# Mutating a minibinder against a NUDIX hydrolase

The target was a NUDIX hydrolase from Nocardioidaceae, and the starting design was a 63-residue minibinder.

Target sequence: MPYTSAFPPFAVTVDMVVLADAGRQVLLVRRGGPPYEGSLALPGGFVEIDESLDAAARRELAEETGVDISKVPIAQVGAYGEPDRDPRGRTVSIAYVALLDQVVEATAGDDAAAAGWHRVEELDEARLAFDHARILADAMHR

Starting design: MTYEEMLALIERFRGHFLEPNVAFHQEIVRMLLAGEPIDKDNARQLERFRRRLEALDREDRAR

Computed backbone of the complex, before any changes:
């Protein structure tokens, strides 16, 4: 175990805002279990100990949705670190955004119940897990 | 430790955690008792939580 701490640990996650159709559609997954089971969420997950943030964002997107953006520029939206944002534990998320010209096929990974494109203007913010509605809103204003 | 033992430790040491953390881990353990699958992220977080409970239990018994 190359890293240990005498202090309570933080976990780091990444979340990926993938937009298409001039920002009118966003790629979301449906959560298959707690927390927020059944809610929509941005594709994302925990950063591995030896993994860069950018690599984690691209990897989680591909694992959860099958969408490969290895050749698409991404930009960092921000860091989201409210102490109670994630009931699993103390977690900071680093959010990224990418813009595709058009929607592409998405297929849910093993842990997600569904993956697909949603029209941003039709989204009910209450359906989004964690603080993902705020992340999406921030990404839309870049 | 068994899942029933873990639930007991969660109750015993709940004052060491935020209430949403307690509720989340209780839900995950109850799913496992019912034979329901959990995803890899939740399994990883539950293992970290289990280690924390064991440490608290060891400290408590050392008093």
């Amino acid at each position: 175990m190359p890293y240990t701490s005498a202090f309570p640990p933080f976990a780091v996650t990444v979340d990926m805002v993938v937009l298409a159709d001039a920002g009118r559609q966003v790629l979301l997954v449906r959560r298959g279990g707690p927390p927020y089971e059944g809610s929509l969420a941005l594709p994302g997950g925990f950063v591995e100990i030896d993994e860069s943030l950018d690599a984690a964002a691209r990897r989680e997107l591909a694992e959860e949705t099958g969408v490969d953006i290895s050749k698409v520029p991404i930009a960092q939206v921000g860091a989201y670190g409210e102490p109670d944002r994630d009931p699993r534990g103390r977690t900071v998320s680093i959010a990224y955004v990418a813009l595709l010209d058009q929607v592409v096929e998405a297929t849910a990974g093993d842990d997600a119940a569904a993956a697909g494109w949603h029209r941003v203007e039709e989204l009910d913010e209450a359906r989004l897990a964690f603080d993902h509605a705020r992340i999406l809103a921030d990404a839309m204003h870049r | 430790m068994t899942y029933e033992e873990m639930l007991a430790l969660i109750e015993r040491f709940r004052g060491h955690f935020l209430e949403p953390n307690v509720a989340f881990h209780q839900e995950i353990v109850r799913m496992l008792l019912a034979g329901e699958p959990i995803d890899k992220d939740n399994a990883r977080q539950l293992e970290r939580f289990r280690r924390r409970l064991e440490a608290l239990d060891r400290e408590d018994r050392a008093r």

All structures and binding outcomes here were computed from models of the complex, not measured.

The binder sat on the target through its second and third helices. On helix 2, P20, N21, F24, E27 and M31 lay across two target loops, one carrying P34 and P35, the other P87 and R88. On helix 3, D41, R44 and Q45 gathered around target F46, a strand residue. Binder K40 and R44 formed salt bridges with target E63 and E48, respectively, while binder N42 hydrogen-bonded to the backbone of target P34.

Each step mutated the reference, meaning the best design so far, and was compared with it.

## Step 1: Q45F

For Q45F, the predicted outcome was a large gain of affinity. The helix 3 glutamine had rested against target F46 and R88; phenylalanine kept both and also reached A11 and G89, probably filling this largely nonpolar site more completely. Binder N42 gained a hydrogen bond to target R88, and binder R48 bonded to the backbone of target P9 and F10, although binder F24 left target P34. This variant became the reference.

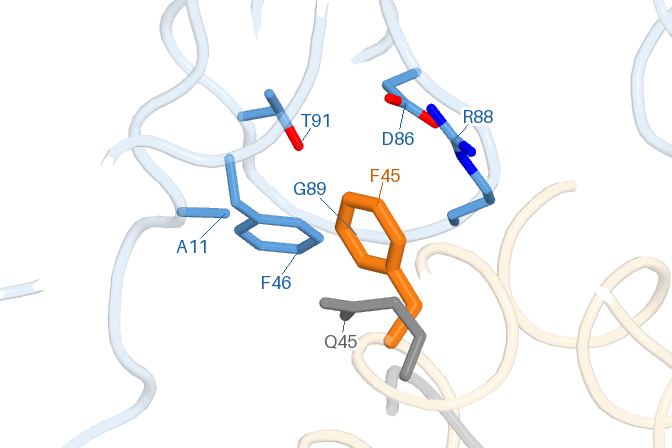
Q45F near target A11, F46, R88 and G89, with the old side chain gray, the new one orange and target residues blue, as in all close-ups. Dashes in these pictures mark polar contacts in a single prediction; a bond that most other predictions lack is treated as absent in the text.

## Step 2: N21Q

The N21Q variant was predicted to bind the target about the same. On helix 2, asparagine had hydrogen-bonded to the backbone of target P87. Glutamine held P87 through its own backbone, and lay against target R88 while bonding to that residue's backbone. Binder K40 and R48 gained packing, but binder F45 lost target G89. These shifts brought no net benefit, and N21 stayed.

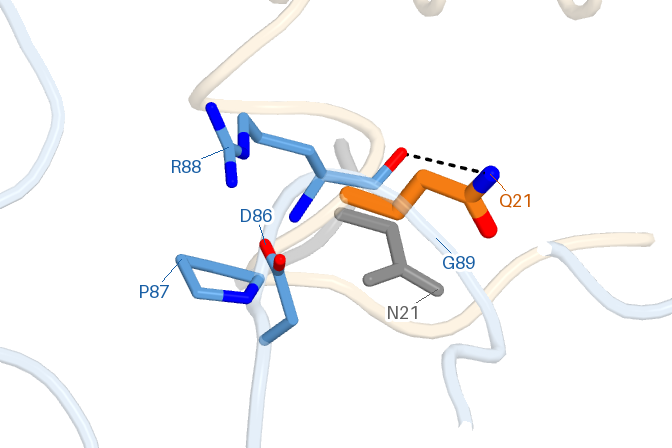
N21Q beside target D86, P87, R88 and G89.

## Step 3: D41W

D41W amounted to a large downgrade in modelled binding. The helix 3 aspartate had touched target F46 while sitting near the like charge of target E64. Tryptophan removed that repulsion and contacted target F46 and E48, but binder R44 lost target F46, binder D39 lost target D111, and binder N42 lost its bond to target R88. The bulky ring seemed to displace its neighbors, and it was dropped.

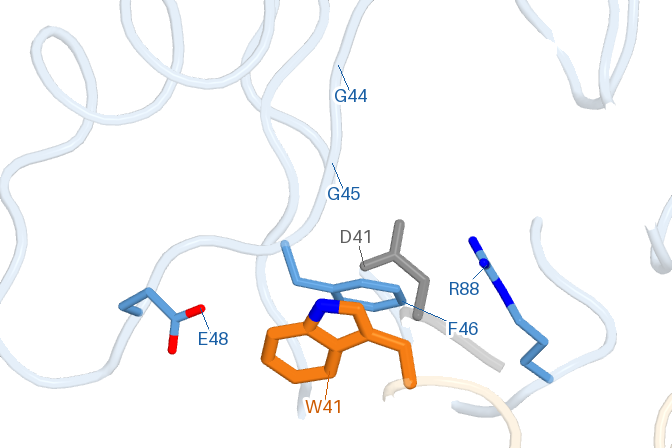
D41W with target G44, G45, F46, E48 and R88.

## Step 4: R44F

The prediction for R44F was a loss of affinity. This helix 3 arginine had both leaned on target F46 and paired with target E48; phenylalanine could only do the first. Binder F24 regained target P34 and binder D41 moved clear of target E64, but the binder's D39 and N42 lost their respective contacts with target D111 and R88. The missing salt bridge was a likely cause, and R44 remained.

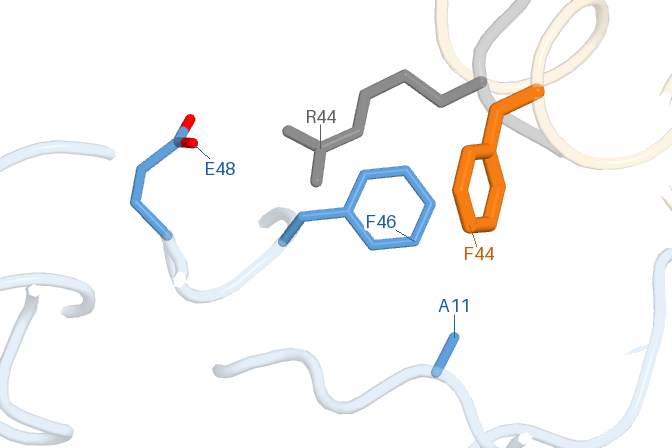
R44F next to target A11, F46 and E48.

## Step 5: N42E

With N42E, the design was expected to bind much worse. Asparagine, on helix 3, had hydrogen-bonded to target R88 and the backbone of target P34. Glutamate formed salt bridges with target R31 and R88 but gave up the backbone bond, since a carboxylate cannot donate to a carbonyl. That loss, perhaps with the cost of burying a charge, apparently outweighed the new pairing. The reference was unchanged.

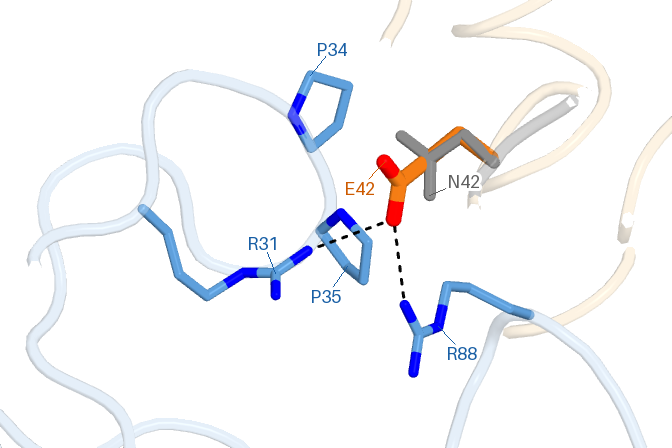
N42E among target R31, P34, P35 and R88.

## Step 6: K40Q

K40Q was a downgrade to predicted binding. In the reference, this lysine at the start of helix 3 only grazed target E60, E63 and D111. Glutamine made no lasting contact, and binder R48 lost its bond to the backbone of target P9. A positive charge plausibly helped near this acidic patch even without a fixed partner, and K40 was kept.

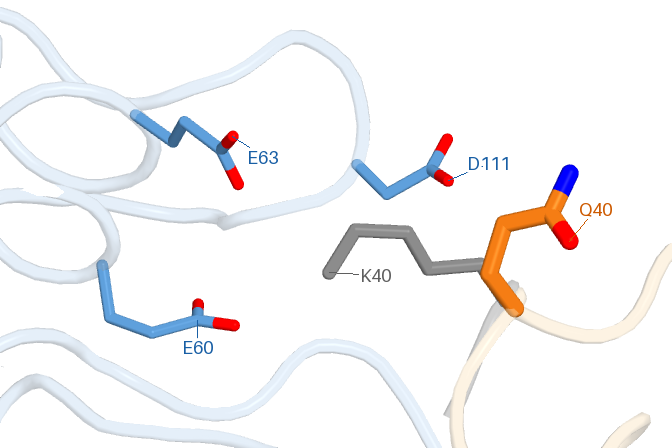
K40Q facing target E60, E63 and D111.

## Step 7: R44L

For R44L, the computed result was a large loss of affinity. Leucine gave up the salt bridge to target E48 and hardly reached target F46. Binder R48 also lost its bond to target P9, and moving binder D41 away from target E64 did not compensate. Phenylalanine had at least preserved the packing, which may explain its smaller penalty. Arginine again stayed.

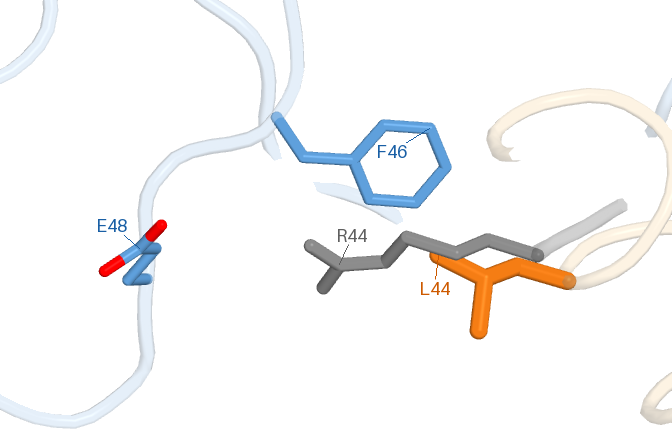
R44L with target F46 and E48.

## Step 8: L18P

The L18P variant was predicted to bind the target better. Leucine, in the loop before helix 2, had only brushed target P83 and D84, and proline made no persistent contact, so the contacts did not explain the gain. Proline may have stiffened the loop in a useful shape. The design carrying Q45F/L18P became the reference.

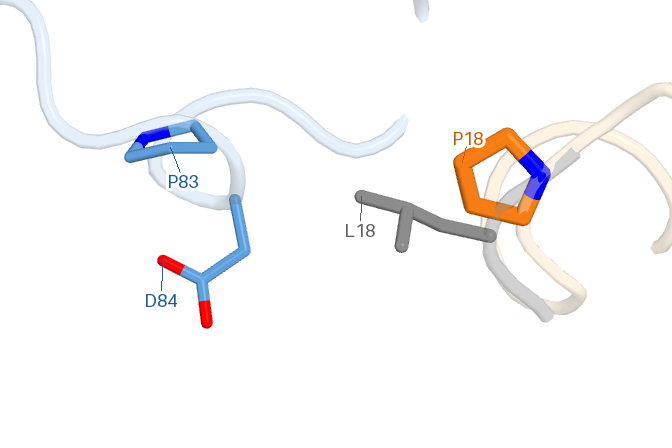
L18P near target P83 and D84.

## Step 9: N21H

N21H was a neutral mutation for modelled binding. Histidine traded the hydrogen bond to the backbone of target P87 for packing along target P87, R88 and G89. Together with N21Q, this suggested that the loop accepted several kinds of polar neighbor. The mutation was not carried forward.

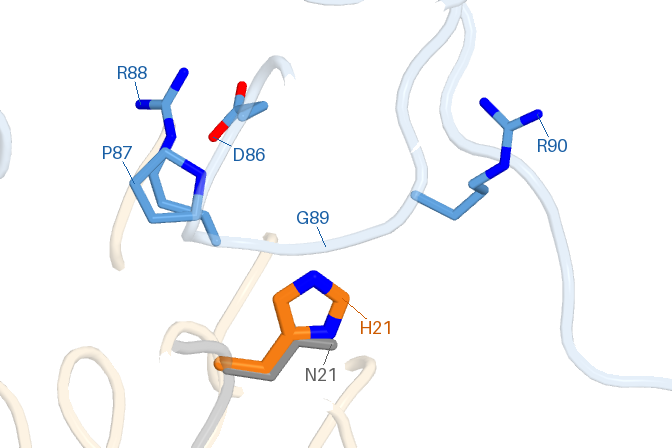
N21H along the target loop from D86 to R90.

## Step 10: K40Y

The predicted effect of K40Y was a loss of affinity. In the current reference, lysine formed a salt bridge with target E60 and lay against target D111. The tyrosine variant had only a backbone hydrogen bond with D111. As with glutamine, removing the positive charge was the likely problem, and lysine stayed.

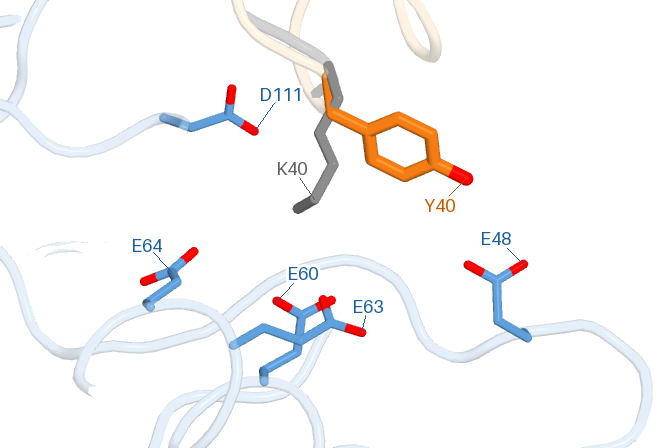
K40Y amid target E48, E60, E63, E64 and D111.

## Step 11: F45H

With F45H, the binder was expected to hold the target less well. Histidine kept target F46 and R88 and added a hydrogen bond to R88, but no longer reached target A11 or G89. Binder R48 lost its bond to the backbone of target F10. A smaller, more polar ring seemed to fill the site less well, so F45 remained.

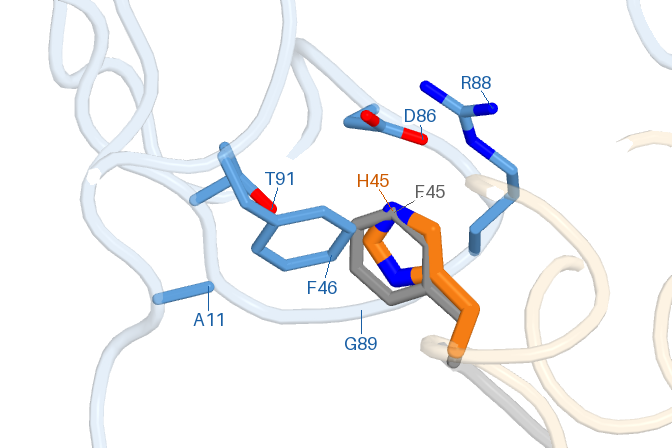
F45H with target A11, F46, D86, R88, G89 and T91.

## Step 12: E27Q

E27Q proved neutral for predicted binding. Glutamate and glutamine both rested on target P34 from helix 2, suggesting that the negative charge mattered little there. The reference kept E27.

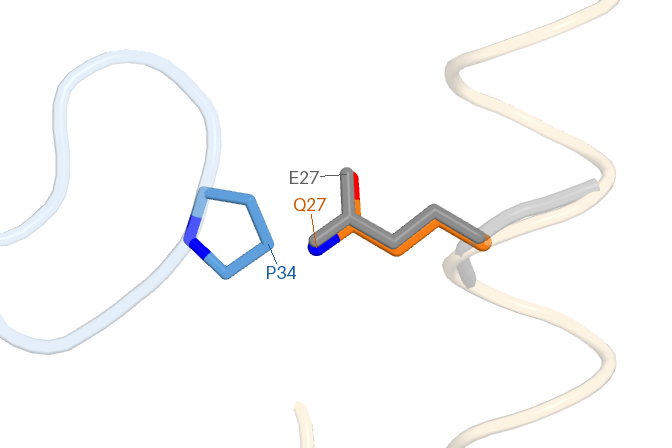
E27Q against target P34.

## Step 13: I28D

For I28D, the models gave a large loss of affinity. The helix 2 isoleucine had scarcely touched target P34, yet the effects of replacing it spread. Aspartate made no stable contact, binder P20 lost target P87, and binder E27 and M31 lost target P34, though binder F24 regained it. Binder D39 also came near the like charge of target D111. Isoleucine probably supported the placement of helix 2, a job poorly suited to a short, charged residue. It was retained.

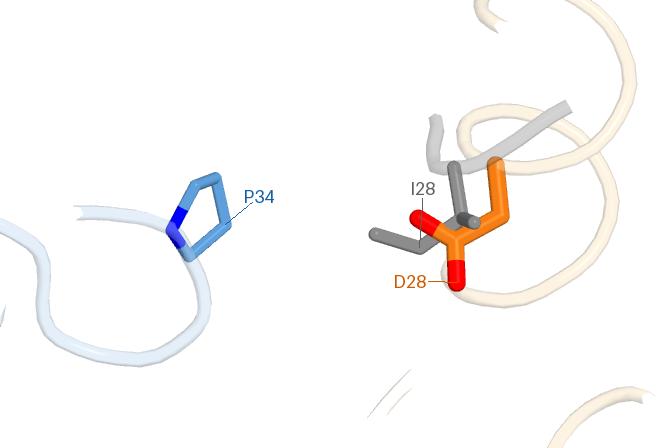
I28D near target P34.

## Step 14: F45Q

The F45Q variant, which restored the starting glutamine, was predicted to bind much worse. Contact at this position shrank to target F46 and R88, and the hydrogen bonds from binder N42 to target R88 and binder R48 to target F10 disappeared. Binder F24 picked up target P34 and P87, while binder P20 lost P87. This largely mirrored step 1, now with P18 present, and phenylalanine stayed.

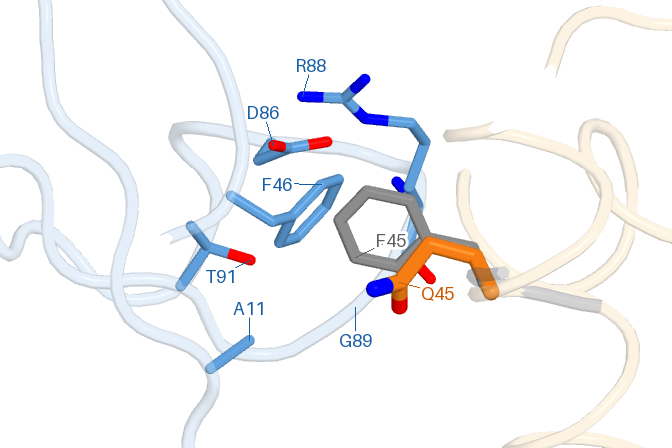
F45Q with target A11, F46, D86, R88, G89 and T91.

## Step 15: F45R

F45R was a large downgrade to computed binding. Arginine kept target F46 and R88, formed a salt bridge with target D86 and hydrogen-bonded to target T91. However, it brought a positive charge close to R88 and, like histidine and glutamine, missed target A11 and G89. Polar bonds apparently could not replace the nonpolar fit, and the mutation was discarded.

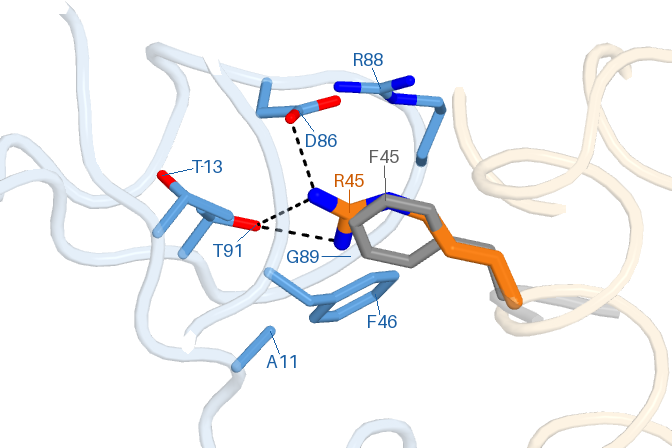
F45R among target A11, T13, F46, D86, R88, G89 and T91.

## Step 16: E27R

For E27R, no real change in affinity was predicted. Arginine still lay on target P34 and added a salt bridge with target E37, perhaps too exposed to water to contribute much. The reference was unchanged.

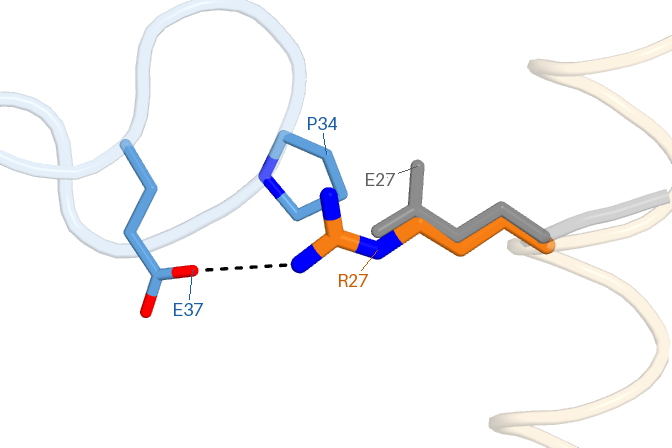
E27R beside target P34 and E37.

## The final design

The best design carried Q45F/L18P. It was predicted to bind far better than the start, with a confidently modelled interface.

Final design: MTYEEMLALIERFRGHFPEPNVAFHQEIVRMLLAGEPIDKDNARFLERFRRRLEALDREDRAR

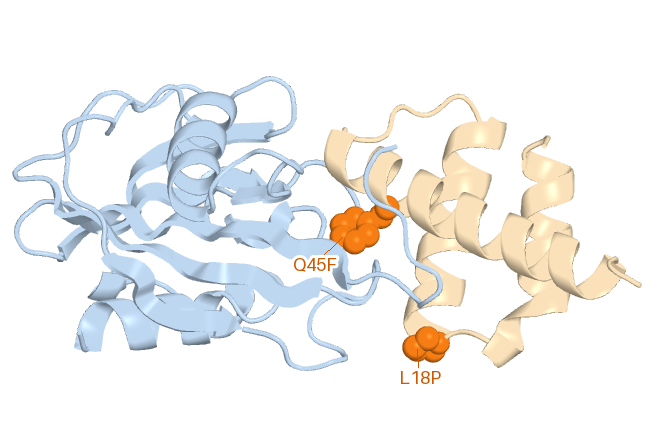
The whole final complex, with the target pale blue, the binder pale orange and side chains that differ from the start as orange spheres.

## What the predictions favor

The predictions favored an interface centered on binder helix 3, with phenylalanine at position 45 against target A11, F46, R88 and G89. Around it, they preferred the binder's R44 for target F46 and E48, its neutral N42 for target R88 and the P34 backbone, and its positive K40 for the acidic patch at target E60. Binder R48, never mutated, extended the contact to target P9, F10 and A11.

Binder helix 2 covered the target's proline-bearing loops, with nonpolar I28 in apparent support and proline preferred at loop position 18. Binder positions 21 and 27 tolerated every substitution tried. The changes to avoid in the binder were polar residues at 45, loss of positive charge at 40 or 44, tryptophan at 41, and acids at 28 or 42. No newly introduced salt bridge improved predicted binding.